The target is a thioredoxin family protein from Cyclobacterium.

Target sequence: MEIMEPLTLKKYLNENPAVLIYFFGEGCGVCQVLYPKIKKLITDEFPKIDLLKLDAGHHLKLAAQLRMLSVPGILLFMEGKEVFRSNGLVSITDIQAQIARPYGFLYGE

Starting nanobody binder, numbered sequentially along the chain: QVQLQESGGGLVQAGGSLRLSCAVSGISISNDSVYWYRQAPGKQRELVAIIGTRGGTTYADSAKGRFTISRDNTKNTVYLQMDNLKPEDTAVYYCNANDDTGSYWGQGTQVTVSS

Computed backbone of the complex, before any changes:
Amino acid sequence: MEIMEPLTLKKYLNENPAVLIYFFGEGCGVCQVLYPKIKKLITDEFPKIDLLKLDAGHHLKLAAQLRMLSVPGILLFMEGKEVFRSNGLVSITDIQAQIARPYGFLYGE
Amino acid sequence: QVQLQESGGGLVQAGGSLRLSCAVSGISISNDSVYWYRQAPGKQRELVAIIGTRGGTTYADSAKGRFTISRDNTKNTVYLQMDNLKPEDTAVYYCNANDDTGSYWGQGTQVTVSS
């Protein structure tokens, strides 16, 4: 069982203006289908967002700290603060819309 | 097929340096995060370093200031430079790479730091 220290991640989030964390789990079919869509969305439309893909089963303490209830989990942090989270039941279009406003505010777009 | 091959481990005296490499084939590391973990005997595997898709990096508190993660996307390889090594750094070091198809692990490379 791998454990990411919460303080280490908090420092990363504070030092990088925009970070999206994608939590997945072993055997999660929805996670496998959704991740390529999230990655393409970020790469194409929000290229300044840094993307982390983390296995929730290997990061149980971090997942508990962030109150992750299920996978997939999608959490966007800007300037060290959580600005958005989603589970795997939300469309990519809804995710795009919720990222666009804070992204535009942060980067003047 | 996806293969991750760690190398560069070995026996080193405290205060010394090692550079670990993780050569990746079968997937590209260019657009995903890559991680180094380590596992000492009898201990849980712990995260050591992260390099994100935009080049952001961070380290476990035990490694900060002494370790540097980097990548060379043209060689599809990730590195961990380890300086000022301590006996507490003795562990098997694993890289973890990701892409659209999955999350992949290497077999590990042993690092042993003698006092």
């Amino acid at each position: 069982m791998e454990i990411m220290e919460p303080l280490t991640l908090k420092k990363y989030l504070n030092e990088n203006p925009a970070v999206l964390i994608y939590f997945f789990g072993e055997g999660c079919g929805v996670c496998q289908v959704l991740y390529p869509k999230i990655k393409k969305l970020i790469t194409d439309e929000f290229p300044k967002i840094d993307l982390l893909k983390l296995d929730a089963g290997h990061h149980l303490k971090l997942a508990a700290q962030l109150r992750m209830l299920s996978v997939p989990g999608i959490l966007l942090f800007m300037e060290g603060k959580e600005v958005f989270r989603s589970n795997g039941l939300v469309s990519i279009t809804d995710i795009q819309a919720q990222i666009a406003r804070p992204y535009g505010f942060l980067y003047g777009e | 097929q996806v293969q991750l091959q760690e190398s560069g481990g070995g026996l080193v005296q405290a205060g010394g340096s090692l550079r670990l490499s993780c050569a990746v084939s079968g997937i590209s590391i260019s657009n995903d995060s890559v991680y180094w973990y380590r596992q000492a005997p009898g201990k849980q595997r712990e995260l050591v370093a992260i390099i994100g898709t935009r080049g952001g990096t961070t380290y476990a508190d035990s490694a900060k200031g002494r370790f540097t993660i980097s990548r060379d996307n043209t060689k599809n390889t990730v590195y961990l430079q380890m300086d000022n090594l301590k006996p507490e750094d003795t562990a098997v070091y694993y890289c973890n790479a990701n892409d659209d198809t999955g999350s992949y692990w290497g077999q590990g490379t042993q690092v042993t730091v003698s006092s």

All structures here were modelled, so every effect on binding is a prediction and not a measurement.

## Mutant 1: S103I

The predicted outcome of S103I for engagement of the target was a large loss. In the binder's CDR3, S103 lay against target F24, and isoleucine kept that contact without adding another. Elsewhere, binder D32 stopped packing on target Y35, and binder Y37 lost its hold on target H59. A hydrophobic side chain might seem a natural partner for phenylalanine, but its branched bulk may have displaced the binder.

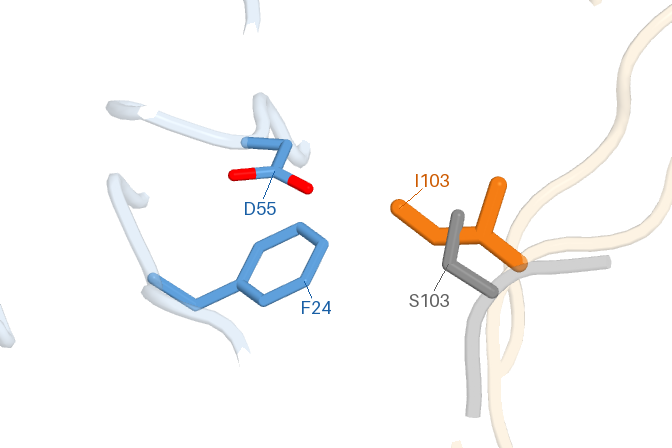
S103I beside target F24 and D55, with the old side chain in gray, the new one in orange and target residues in blue. These views use one predicted model apiece and draw its polar contacts as dashes; the description keeps to bonds found in a majority of the models.

## Mutant 2: D32E and D100Y

The pair D32E and D100Y greatly impaired predicted binding. In CDR1, D32 had formed a hydrogen bond to target Y35 and a salt bridge to target K39, packing against both. The longer glutamate kept the polar links but lost the packing. In CDR3, Y100 traded the aspartate's contact with target P36 and its salt bridge to K39 for packing on target Q32 and Y35. Binder R45 also lost its salt bridge to target E2. Weaker charge pairing was a plausible cause, though neither mutation could be blamed alone.

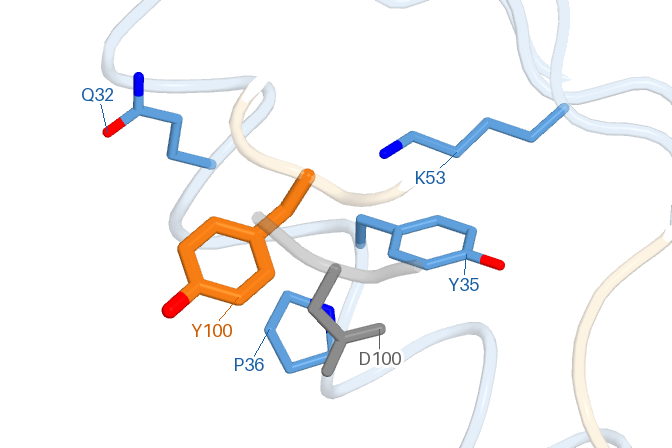
D100Y with target Q32, Y35, P36 and K53, the old binder laid onto the new pose.

## Mutant 3: D32F

The computed effect of D32F on binding, judged against the best design so far, was a steep reduction. The model could no longer place the binder with confidence. Phenylalanine can supply neither the hydrogen bond to target Y35 nor the charge that paired with target K39, which suggested that this site needed a polar, acidic partner.

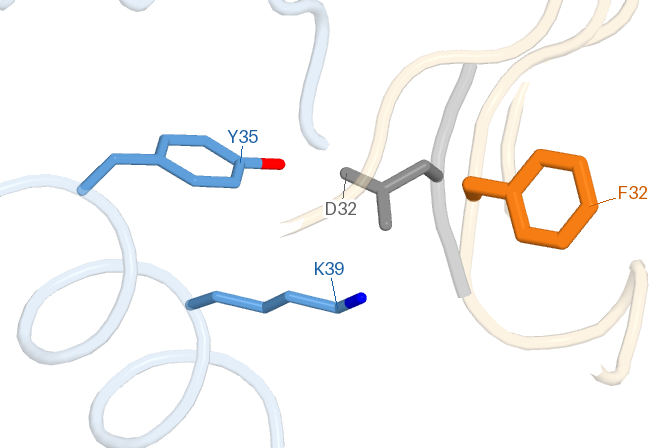
D32F with target Y35 and K39.

## Mutant 4: S33N

When S33N was introduced, predicted binding weakened sharply. S33, in CDR1, had rested on target L52 and made a hydrogen bond to the backbone of target K53. Asparagine kept the packing but lost the bond, and binder Y37 lost its bond to target H59. Although both side chains are polar, the short serine hydroxyl probably reached the target strand at a distance that the longer amide could not match.

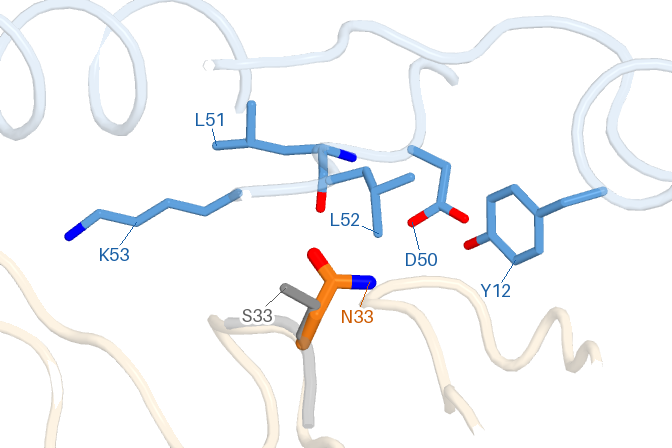
S33N with target Y12, D50, L51, L52 and K53.

## Mutant 5: S103R

With S103R installed, the nanobody was predicted to be an inferior binder. Arginine retained the contact with target F24 and added salt bridges to target E2 and D55 and a hydrogen bond to target H58. However, binder S33 lost its bond to the target K53 backbone, and binder D32 lost its packing. As with isoleucine, a larger residue here seemed to unsettle distant contacts, although the new polar links may have softened the cost.

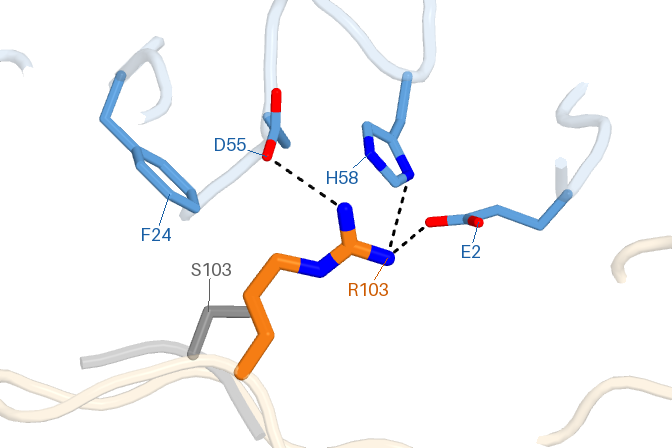
S103R with target E2, F24, D55 and H58.

## Mutant 6: R54A

The modelled outcome of R54A for target engagement was a loss. In CDR2, R54 had bonded to the backbone of target P47 and packed on target I49 and D50. Alanine kept the main-chain bond to D50 and lay against target K48 and D50, but gave up the other contacts. Neighbouring CDR2 residues gained hydrogen bonds, while binder D32 and Y37 lost contacts. A methyl group perhaps covered too little of this target loop.

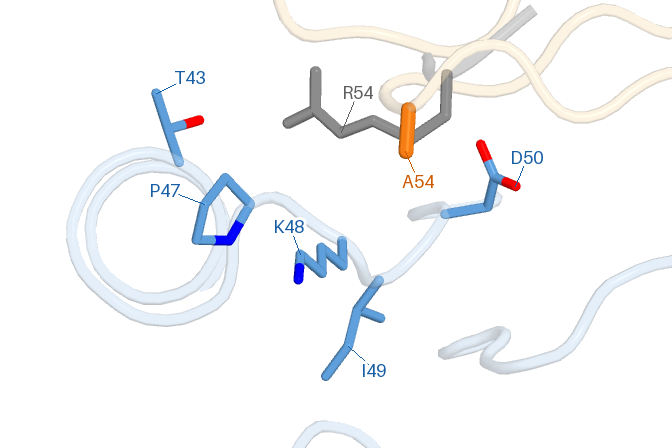
R54A with target T43, P47, K48, I49 and D50.

## Mutant 7: T53S

T53S was worth a look, because it improved predicted binding. In CDR2, serine gave up threonine's side-chain hydrogen bond to target D50, kept the other contacts with D50 and L51, and added a backbone-to-backbone bond with target L51. Binder I50 and G56 also engaged target Y12, and binder L47 bonded to the backbone of target I3. Removing a methyl group may have let the loop settle closer to the target strand. This mutant became the best design so far, and T53S was carried forward.

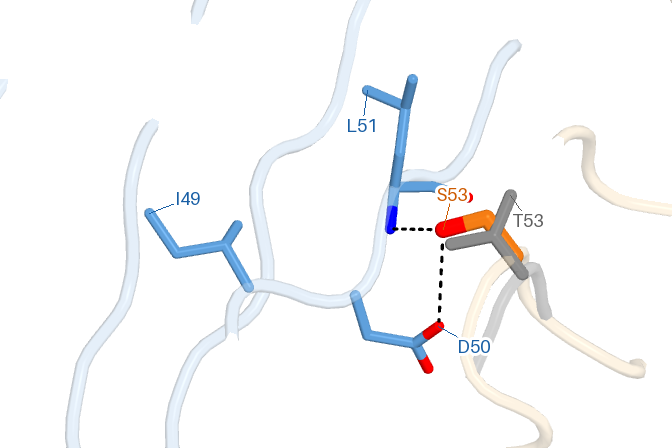
T53S with target I49, D50 and L51.

## Mutant 8: S33F and T58Y

The predicted effect of S33F with T58Y, judged against the T53S design, was a large reduction in binding. F33 spread over target Y12, D50, L51 and L52 but could not make serine's bond to the target K53 backbone. In CDR2, Y58 packed on target T8, K11 and Y12, losing threonine's hydrogen bond to target E15. Binder Y35 also let go of target K53 and L54. The two rings added packing, apparently at the expense of the strand contacts, but their separate effects were unresolved.

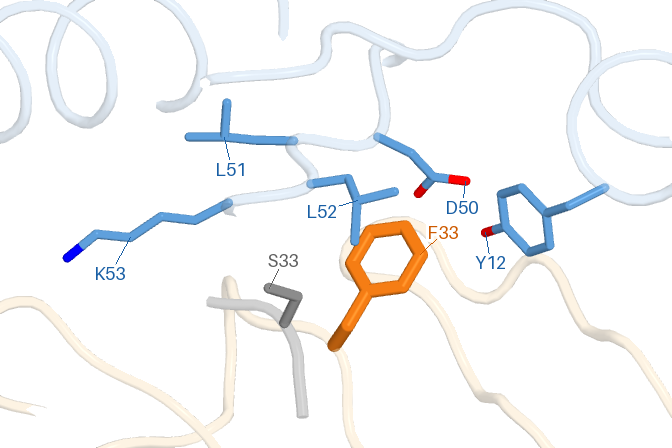
S33F with target Y12, D50, L51, L52 and K53.

## Mutant 9: T58G

Once T58G was introduced, computed binding improved. Threonine had packed on target Y12 and bonded to target E15, whereas glycine only grazed Y12. Backbone bonds from binder Y59 to target K11 and from binder G102 to target K53 disappeared as well. The contacts therefore did not explain the gain, though glycine may have eased the fit against the target helix. T58G joined T53S in the best design so far.

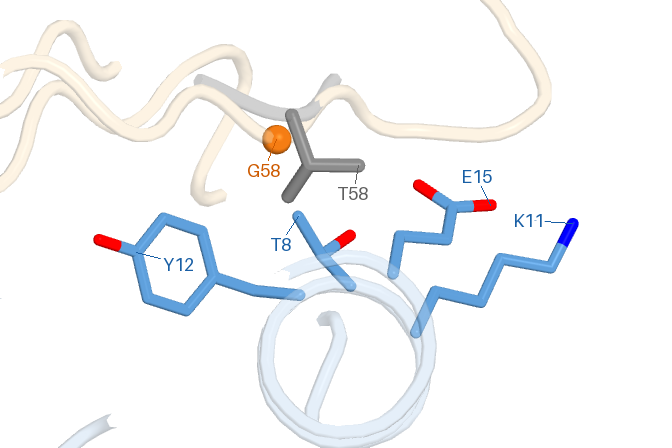
T58G with target T8, K11, Y12 and E15.

## Mutant 10: S33M

Carrying S33M, the nanobody was a far poorer binder in the model, and no reliable pose emerged. Methionine is flexible, but it is much longer than serine and lacks the hydroxyl that bonded to the target K53 backbone. Together with the asparagine and phenylalanine mutants, this pointed to a site beside target L52 that suited a small hydrogen-bonding residue.

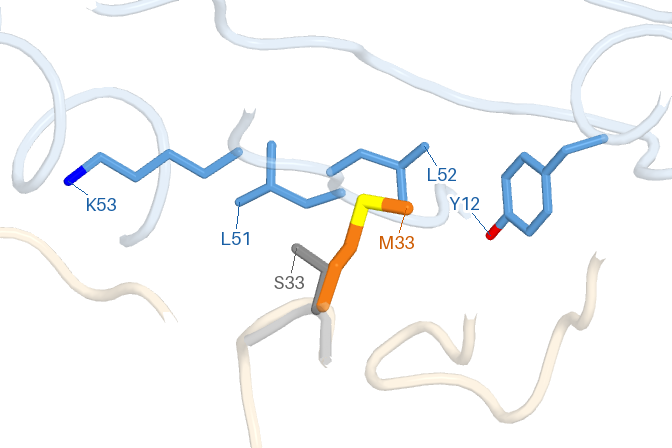
S33M with target Y12, L51, L52 and K53, the mutant laid onto the earlier design's pose.

## Mutant 11: D100K

For engagement of the target, the predicted outcome of D100K was a heavy loss. Lysine still packed on target P36 and reached target Q32, but the salt bridge to target K39 was gone. Reversing the charge left a positive group where the target offered another lysine. Since no losses appeared elsewhere, the missing ion pair was the likeliest explanation.

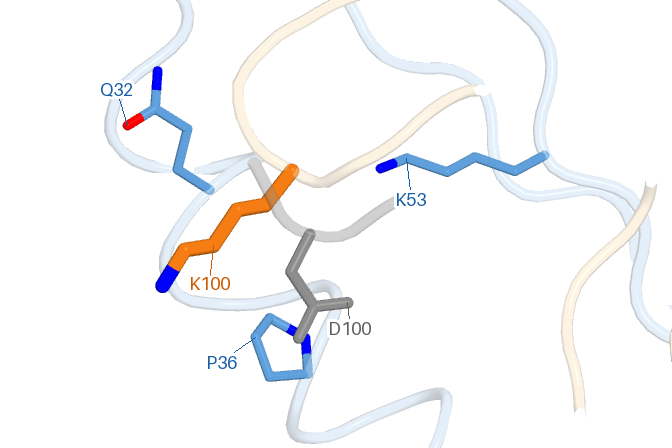
D100K with target Q32, P36 and K53, the old binder laid onto the new pose.

## Mutant 12: N98V

N98V impaired modelled binding to the target. In CDR3, N98 had packed on target F24 and K53 and made a hydrogen bond to the K53 backbone. Valine preserved the packing but had no polar group for the bond, and binder G56 lost its link to target Y12. Similar size was apparently not enough where the target presented a backbone partner.

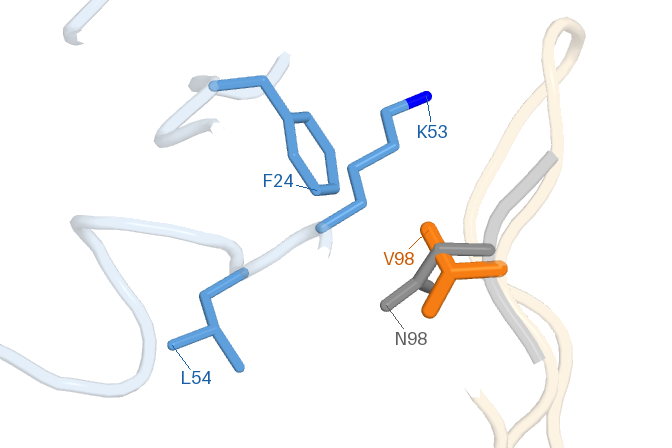
N98V with target F24, K53 and L54.

## Mutant 13: N31H and D100W

Judged against the best design so far, N31H with D100W brought a severe reduction in predicted binding. The model found no dependable arrangement for the complex. N31, in CDR1, had only brushed target K39 and T43, while D100 had supplied a salt bridge to K39. Losing that acid again fitted the earlier results at position 100, but histidine may have contributed too.

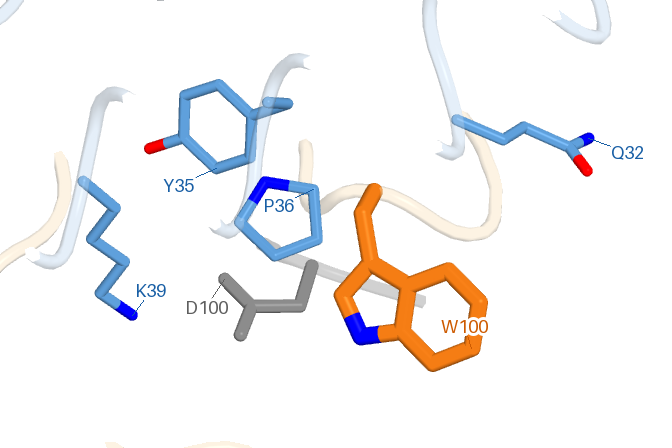
D100W with target Q32, Y35, P36 and K39.

## Mutant 14: Y59K

When Y59K was introduced, predicted binding stayed about the same. This CDR2 tyrosine had scarcely reached target T8, and lysine made only glancing contact with target T8 and K11. Binder W105 gained packing on target H58 as binder G56 lost its bond to target Y12. The side chain probably lay too far out to matter much, and the mutation was not kept.

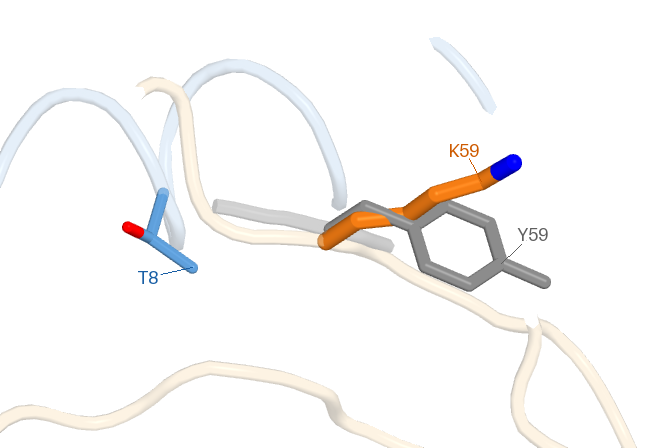
Y59K with target T8.

## Mutant 15: N31A and G52R

With N31A and G52R installed, the nanobody was expected to bind far less well. Its position on the target became uncertain. N31 had been peripheral, whereas G52, in CDR2, had lain just within reach of target Y12, D50, L51 and L52. Arginine may have been too large for that enclosed spot, although neither mutation was tested alone.

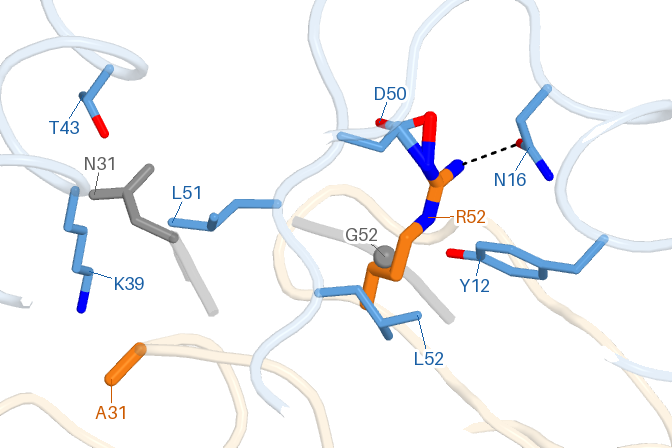
G52R and N31A with target Y12, N16, K39, T43, D50, L51 and L52.

## Mutant 16: R54F and G55D

The predicted outcome of R54F with G55D was an improvement in target engagement. By this stage, R54 contacted only target D50. Phenylalanine kept the main-chain bond to D50 and packed across target P47, K48 and D50, while D55 added a main-chain bond to D50, which glycine had hardly touched. Binder S53 bonded to the target I49 backbone, G102 regained its bond to target K53, and W105 packed on target H58. A broad ring may have covered the loop better than arginine or alanine, but the credit belonged to the pair. Both mutations were kept.

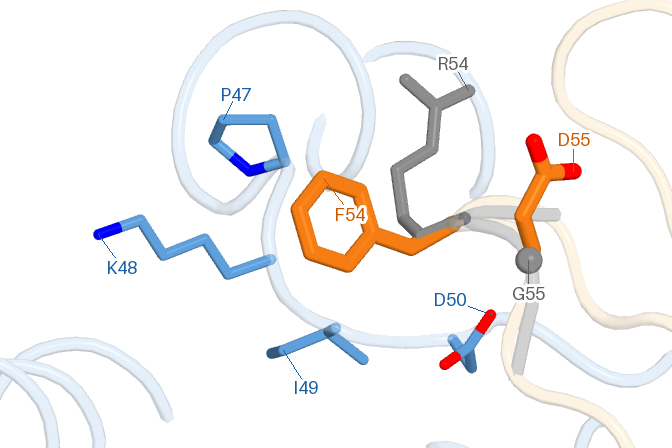
R54F and G55D with target P47, K48, I49 and D50.

## What the target wants

The best design overall carried T53S, R54F, G55D and T58G. It had a confidently modelled interface and was predicted to bind far better than the starting nanobody.

Final sequence: QVQLQESGGGLVQAGGSLRLSCAVSGISISNDSVYWYRQAPGKQRELVAIIGSFDGTGYADSAKGRFTISRDNTKNTVYLQMDNLKPEDTAVYYCNANDDTGSYWGQGTQVTVSS

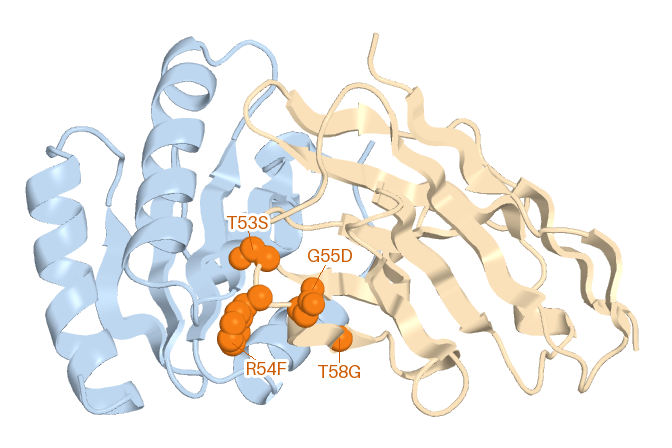
The whole final complex, with the target in pale blue, the binder in pale orange and side chains that differ from the start as orange spheres.

The predictions favored a binder that followed the target backbone from I49 to K53 with hydrogen bonds and met target K39 with acidic groups. That meant aspartate at binder positions 32 and 100, a small hydroxyl at 33, and a polar side chain such as asparagine at 98. In CDR2, they favored serine at 53, glycine at 58, and phenylalanine at 54 together with aspartate at 55, facing the target's P47 to D50 stretch. Binder Y35, Y37, R45, L47 and I50 also carried contacts but were never varied, while position 59 tolerated lysine.

The changes to avoid, by these predictions, were removing either acid near target K39, enlarging binder S33 or S103, cutting position 54 back to alanine, and probably crowding G52. Extra side-chain contacts generally did not make up for a lost salt bridge or a broken bond to the target strand.